At the centre of this site sits a glycine, a residue with no side chain, in a loop that follows a helix of the target. With nothing projecting from it, it offers a binder a patch of bare backbone, flanked by a valine on one side and a run of lysines on the other. The target is the small ribosomal subunit protein uS8 from Candidatus Liptonbacteria, a protein that binds ribosomal RNA, and the sequence used may be one domain of it. The binder is a nanobody, a single antibody domain whose three variable loops (CDR1, CDR2 and CDR3) usually do most of the binding.

Target sequence: MYYDTIIRIKNASAVGKEKVKIPFTKMDEAILNILSKFRYVKSITKKGRGIKRILDVELSYRENGQPRVSEIKFISKPQKRVYKSYSDLYSVRSGYGLGIISTPKGIMTVEDARKEKVGGEYLFQVW
Starting nanobody: QVQLQESGGGLVQPGGSLRLSCAASGTLAKRFIMGWYRQAPGKERELVASIFRSGRTYYAESVEGRFTISRDNVKNTLYLQMNSLKPEDTAMYYCRDRRSNSWGQGTQVTVSS

Predicted complex (target, then binder):
């Protein structure tokens, strides 16, 4: 589940690790590509073959040395799923954060979901 | 521009001790995270210990209780005291300031009988 992946990234960043290895899933790859595009992680490399595939994630730090992934707020949780129409999607922390939503058109940012006029399961926010 | 210089490595017997030093050209007191990393032959570099601006520390499970990270803000030097050394601690050791992308040249630690 992506919850463990996101928590692992936060925890590894918090202690200064250079990289973290994540078992490969299509969902995690899609999420991590978005995080890389917005520089919350530095790079993502798929390694291995078949079932042994991993995502090797290089962690990102600000110039002052602080982790780029500062806080995570899970919106949809296993015990309570949260779905939003595109018209109910708003900017995260006045544009300083990123919202991630799973839609029929794929995993995307809240901003892109609004532009594409698609709703979905609101996964988490990061800042 | 930060320059980092590791020193203090060497050959020691199992159970021995070494103290690594990392001299920095800039002020260490303002750095959010400083850390020691190591790379054994054929393995990827891994975090060994971190020290935060607050003075809080983190240790990898494999070295906790045996290694101590510290810094001297007057001398601008980061230290790693390594006690009870084991053959698996054999590696090139690096220090890093998370504020910069600089790596030091490293210092070799070899633990063998």
């Amino acid at each position: 589940m992506y919850y463990d992946t996101i928590i692992r990234i936060k925890n590894a960043s918090a202690v200064g690790k250079e990289k973290v290895k994540i078992p490969f899933t299509k969902m995690d790859e899609a999420i991590l590509n978005i995080l890389s595009k917005f520089r919350y992680v530095k790079s993502i490399t798929k390694k291995g073959r078949g079932i042994k595939r991993i995502l090797d994630v290089e962690l990102s730090y600000r110039e002052n040395g602080q982790p780029r992934v500062s806080e995570i707020k899970f919106i949809s949780k296993p015990q309570k799923r949260v779905y939003k129409s595109y018209s109910d999607l708003y900017s995260v922390r006045s544009g300083y954060g990123l919202g991630i939503i799973s839609t029929p058109k794929g995993i995307m940012t809240v901003e892109d979901a609004r532009k594409e006029k698609v709703g979905g399961e609101y996964l988490f926010q990061v800042w | 521009q930060v320059q980092l210089q590791e020193s203090g490595g060497g050959l020691v017997q199992p159970g021995g001790s070494l103290r690594l030093s990392c001299a920095a050209s800039g002020t260490l007191a303002k750095r959010f995270i400083m850390g020691w990393y190591r790379q054994a032959p054929g393995k990827e570099r891994e975090l060994v210990a971190s020290i935060f601006r607050s003075g809080r520390t983190y240790y990898a499970e494999s070295v906790e209780g045996r290694f101590t990270i510290s810094r001297d803000n007057v001398k601008n030097t980061l230290y790693l005291q390594m006690n009870s050394l084991k053959p698996e601690d054999t590696a090139m050791y690096y220090c890093r300031d998370r504020r910069s992308n600089s790596w030091g040249q490293g210092t070799q630690v070899t633990v063998s009988s």

Residues are numbered sequentially along each chain. The glycine is the target's G16, between V15 and K17. In the starting model the binder's I33 lay against it, and Y37 hydrogen-bonded to its backbone. Nearby, the binder's framework residues E44 and R45 formed salt bridges, E44 with the target's K21 and K47, and R45 with its E18. Every structure and every verdict here was computed, and none has been tested in the laboratory.

Each trial changed the incumbent, the best design so far, which was replaced only when a variant was predicted to be better.

Trial 1 made the mutation Y58→F in CDR2. The binder's Y58 rested on the target's V15, and the change removed only its hydroxyl. Y58→F was likely a setback, and a large one. The model no longer settled on a trustworthy placement, so no new contacts could be read. The ring remained, so the polar hydroxyl probably mattered, though the contact with V15 doesn't show how.

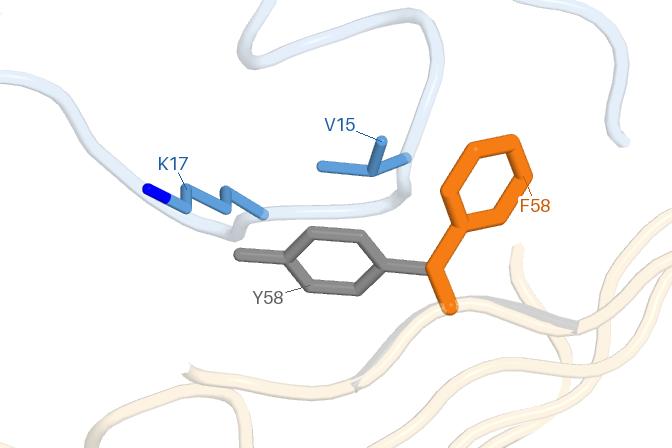
Y58→F laid onto the earlier design's pose, near the target's V15 and K17, with the old side chain gray, the new one orange and the target's residues blue. The close-ups each come from a single predicted structure, whose polar contacts are dashed; the text follows the consensus of the predictions, so the two can differ.

Trial 2 made the mutation I33→V in CDR1, against the same incumbent. The binder's I33 lay on the target's G16, and valine is one carbon shorter. Taken alone, the I33→V variant was predicted to bind the target far less tightly than the incumbent. Its position on the target became uncertain. The shorter side chain may have filled the space beside the glycine less well.

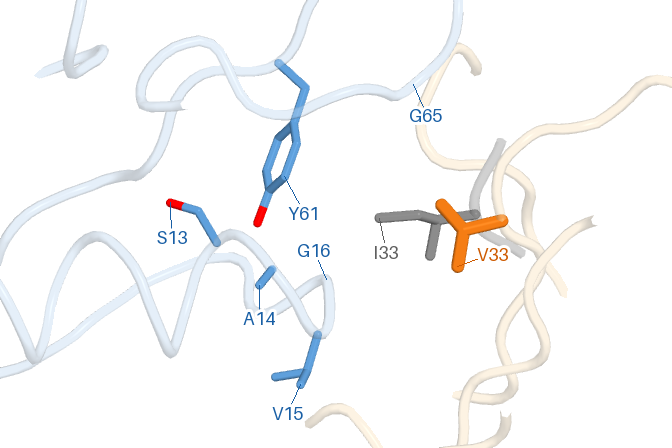
I33→V, with the target's V15, G16 and Y61 among the residues drawn.

Trial 3 returned to CDR2 with Y58→L, replacing the tyrosine on the target's V15 with a greasy side chain that has neither ring nor hydroxyl. Here was the call for Y58→L: predicted binding was down, and steeply. Again the complex had no dependable arrangement. Leucine is hydrophobic, as V15 is, so greasiness alone was apparently not enough.

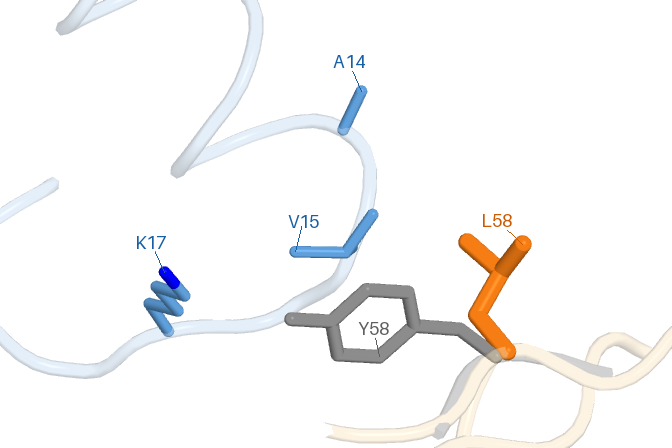
Y58→L laid onto the earlier design's pose, near the target's A14, V15 and K17.

Trial 4 made the mutation F52→Y in CDR2, adding a hydroxyl to a ring that sat against the target's A14. On the matter of F52→Y, binding was predicted to be essentially unaffected, and the incumbent stayed. The new Y52 hydrogen-bonded to the backbone of A14, and the binder's R99 gained a hydrogen bond to the backbone of the target's E63, but I33 lost its contact with G16. The gains and the loss may have cancelled out.

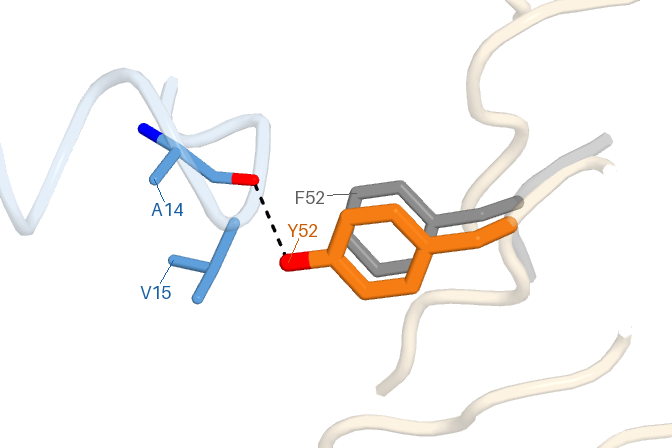
F52→Y, with the target's A14 and V15.

Trial 5 made the mutation F32→Y in CDR1. The binder's F32 lay across the target's G65, Q66 and P67, a loop with both polar and nonpolar character. Where F32→Y was made, this binder's affinity was predicted to climb, and the variant became the incumbent. Y32 kept all three contacts, while R99 lost its touch on E63. The contact list doesn't explain the gain; a hydroxyl may simply suit this mixed surface better than a bare ring.

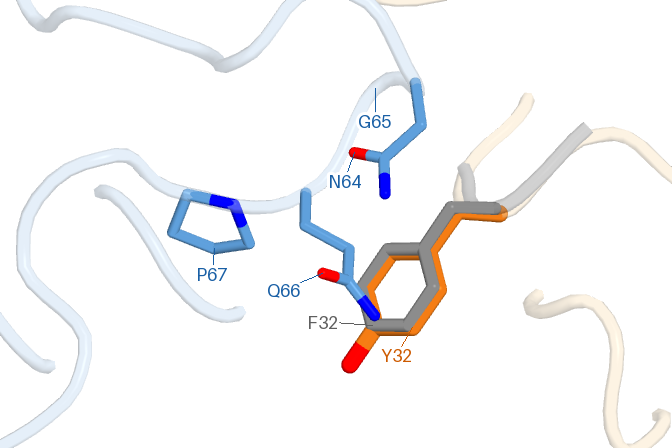
F32→Y, with the target's N64, G65, Q66 and P67.

Trial 6, now working from the design with Y32, made the mutation R99→T in CDR3. The binder's R99 rested on the target's N64, close to the acidic E63. It was R99→T that was being evaluated, and the resulting binder was predicted to be looser than the incumbent. This came despite contacts from T99 to both E63 and N64, and a new hydrogen bond from the binder's N101 to the target's K42. Losing a positive charge near E63 may have outweighed them.

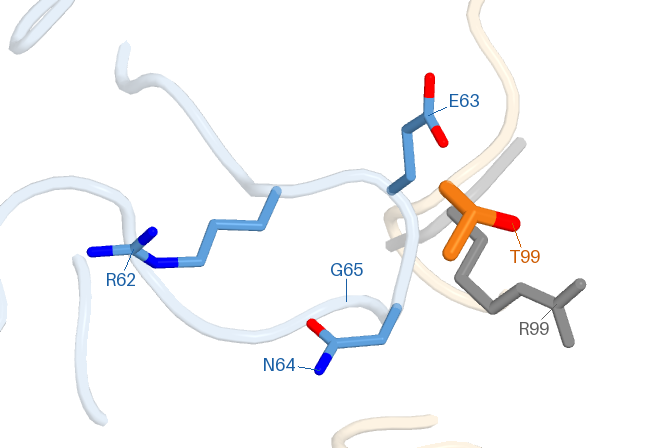
R99→T, with the target's R62, E63, N64 and G65.

Trial 7 made the mutation Y32→D, putting a small, negatively charged side chain where the incumbent's tyrosine covered G65, Q66 and P67. Y32→D was likely a setback, again a large one. No reliable pose emerged. Aspartate has no ring to lay over the loop's glycine and proline, which probably left that surface poorly covered.

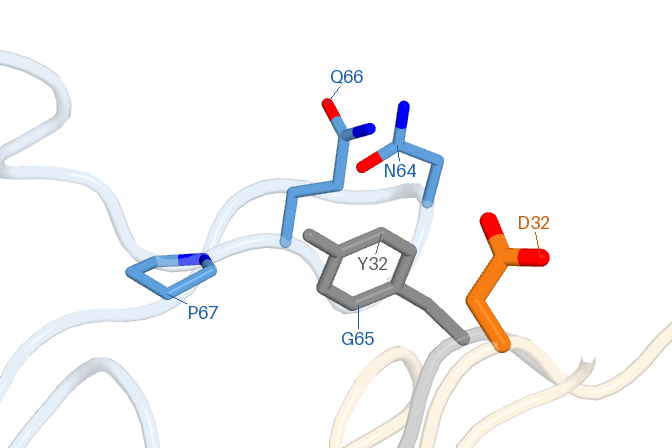
Y32→D laid onto the earlier design's pose, near the target's N64, G65, Q66 and P67.

Trial 8 made the mutation F52→V, swapping the aromatic ring against the target's A14 for a compact aliphatic side chain. Taken alone, the F52→V variant was predicted to bind the target more tightly than the incumbent, and it took over that role. V52 itself made only slight contact with A14. The additions came elsewhere: I33 reached P67, Y58 reached K17, and the binder's R96 formed a salt bridge with E18. A smaller residue at 52 may have let its neighbours settle closer.

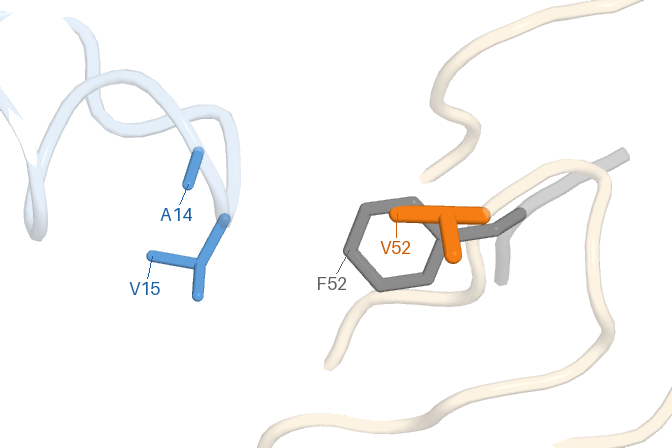
F52→V, with the target's A14 and V15.

Trial 9, with Y32 and V52 both in place, made the mutation S50→G in CDR2. The side chain of the binder's S50 hydrogen-bonded to the backbone of the target's V15. Here was the call for S50→G: predicted binding was down by a wide margin. The model lost its confidence in how the partners fit together. Glycine has no side chain with which to make that hydrogen bond, which is the likeliest reason.

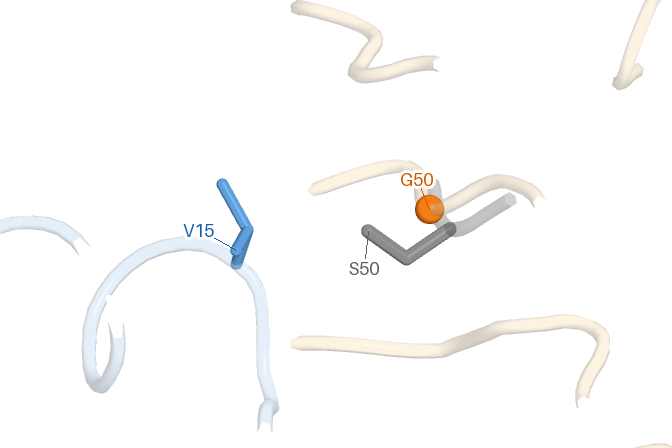
S50→G, with the target's V15.

Trial 10 made the mutation I33→F. The incumbent's I33 touched the target's G16 and P67, and phenylalanine is larger and aromatic. On the matter of I33→F, binding was predicted to suffer badly. F33 stayed on G16 but lost P67, and the binder's R98 lost G16. The bulkier ring was probably a poor fit in this space.

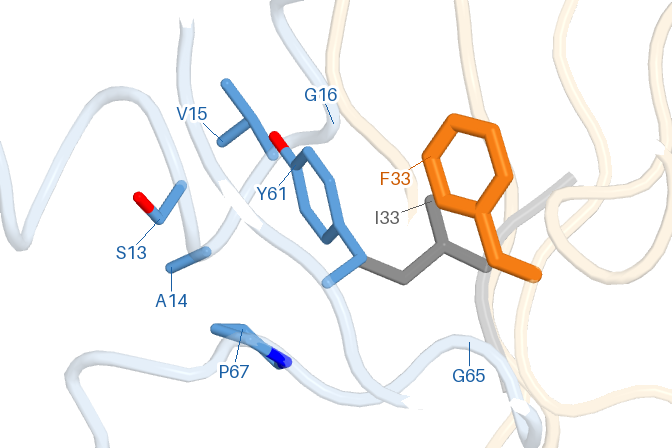
I33→F, with the target's G16, Y61 and P67 among the residues drawn.

Trial 11 made the mutation R96→G in CDR3, removing the side chain that formed a salt bridge with the target's E18. Where R96→G was made, this binder's affinity was predicted to climb, and the variant became the incumbent. G96 had no lasting contact with the target, and Y32 lost G65, so the contacts don't account for the gain. One possibility is that R96 was redundant, since the binder's R45 already paired with E18.

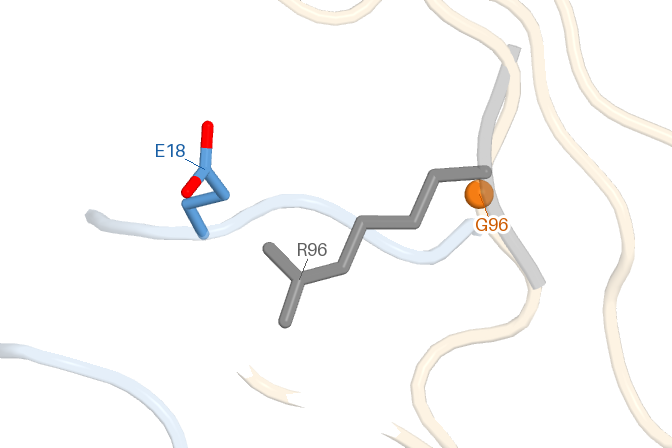
R96→G, with the target's E18.

Trial 12 repeated I33→F, this time in the design carrying Y32, V52 and G96, where I33 touched V15, G16 and P67. It was I33→F that was being evaluated, and the resulting binder was predicted to be far looser than the incumbent. This time even the pose was in doubt. The extra bulk seemed no more welcome in the new setting.

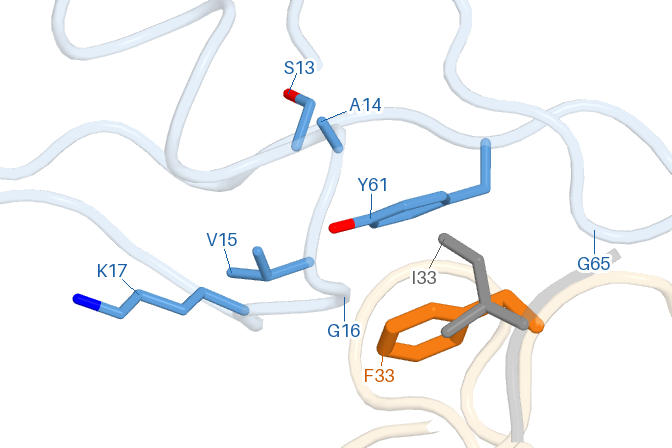
I33→F laid onto the earlier design's pose, with the target's V15, G16 and K17 among the residues drawn.

Trial 13 made the mutation S50→N, replacing the serine that hydrogen-bonded to the backbone of V15 with a larger polar residue. S50→N was likely a setback, and a severe one. No placement could be trusted. Asparagine can also form hydrogen bonds, so its greater size may have been the problem.

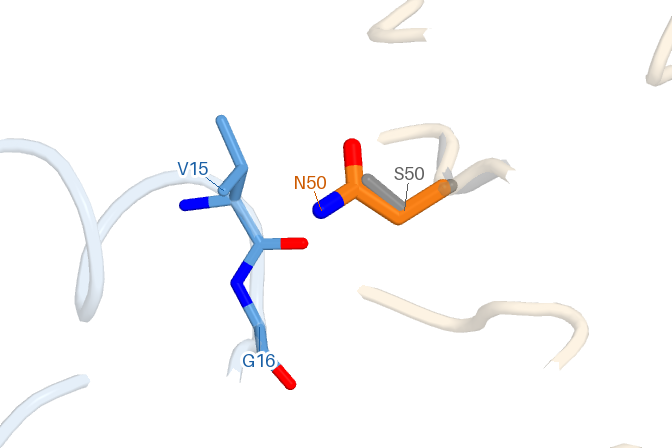
S50→N laid onto the earlier design's pose, near the target's V15 and G16.

Trial 14 made the mutation R98→Y in CDR3. The binder's R98 ran along the target's G16 and Y61. Taken alone, the R98→Y variant was predicted to bind the target far less tightly than the incumbent. Y98 kept Y61 but lost G16. Y32 regained G65 and formed a backbone-to-backbone hydrogen bond with N64, while R99 moved from N64 to E63. The rigid ring may have been unable to serve both G16 and Y61.

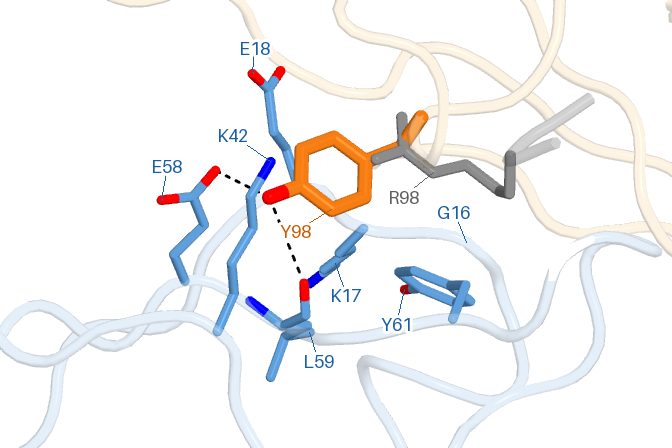
R98→Y, with the target's G16, E18 and Y61 among the residues drawn.

Trial 15 tested the same arginine with R98→M, a long, flexible side chain without a charge. Here was the call for R98→M: predicted binding was about flat, and the incumbent stayed. M98 touched both G16 and Y61, as R98 had, although the binder's L47 lost G16. Length and flexibility may matter more here than charge.

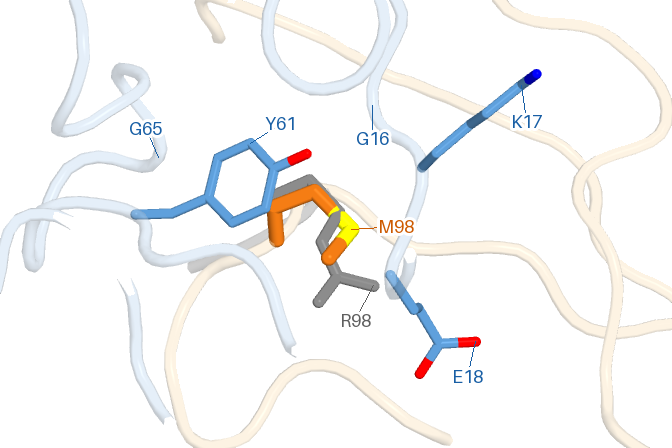
R98→M, with the target's G16 and Y61 among the residues drawn.

Trial 16 made the mutation N101→S in CDR3, where the asparagine only grazed the target's K42. On the matter of N101→S, binding was predicted to be essentially unaffected. S101 grazed K42 in the same way. Exchanging one small polar residue for another at so light a contact probably changed little.

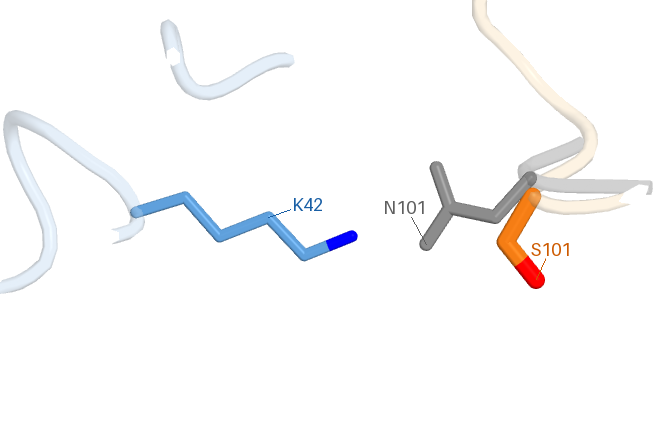
N101→S, with the target's K42.

Trial 17 made the mutation S54→N in CDR2, at a position with no steady contact with the target. Where S54→N was made, this binder's affinity was predicted to be preserved, with no clear gain. N54 made no steady contact either. Y32 gained G65, while I33 lost G16 and P67, shifts that the contacts at 54 don't explain.

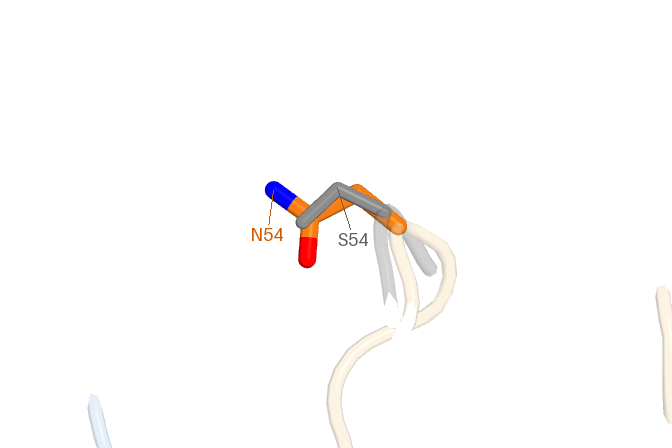
S54→N, at a position with no target residue close enough to be drawn.

The overall best was therefore the design from trial 11, carrying F32→Y, F52→V and R96→G. It was predicted to be far better than the starting design, with a confidently modelled interface.

Final design: QVQLQESGGGLVQPGGSLRLSCAASGTLAKRYIMGWYRQAPGKERELVASIVRSGRTYYAESVEGRFTISRDNVKNTLYLQMNSLKPEDTAMYYCGDRRSNSWGQGTQVTVSS

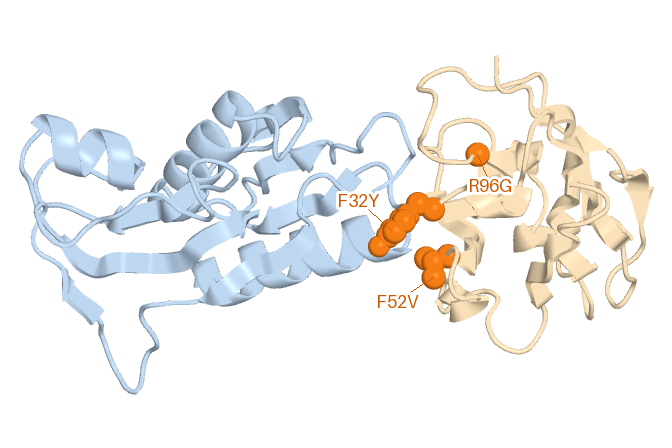
The whole final complex, with the target pale blue, the binder pale orange and the side chains that differ from the start shown as orange spheres.

What the predictions favor against this target is a close fit around V15 and G16. Position 50 wants serine, small but able to hydrogen-bond to the backbone of V15; glycine and asparagine both failed. Position 58 wants tyrosine, with both ring and hydroxyl, over V15 and K17. Position 33 wants isoleucine, since valine and phenylalanine each cost a great deal. Position 32 favors tyrosine over phenylalanine on the loop around Q66 and P67, and aspartate there is best avoided. At 98, a long, flexible side chain that reaches G16 and Y61 serves well, charged or not, whereas tyrosine doesn't. At 99, arginine was preferred to threonine near E63 and N64. Position 52 favored compact valine over either aromatic ring tried, and 96 did better with glycine than with arginine, though the reasons for both gains remain uncertain. Positions 54 and 101 tolerated the changes tried. The framework contacts, E44 with K21 and K47, R45 with E18, Y37 with the backbone of G16, and L47 along V15 to K17, were never mutated, so their value is only inferred. They suit a basic, glycine-centred surface and are sensible to keep.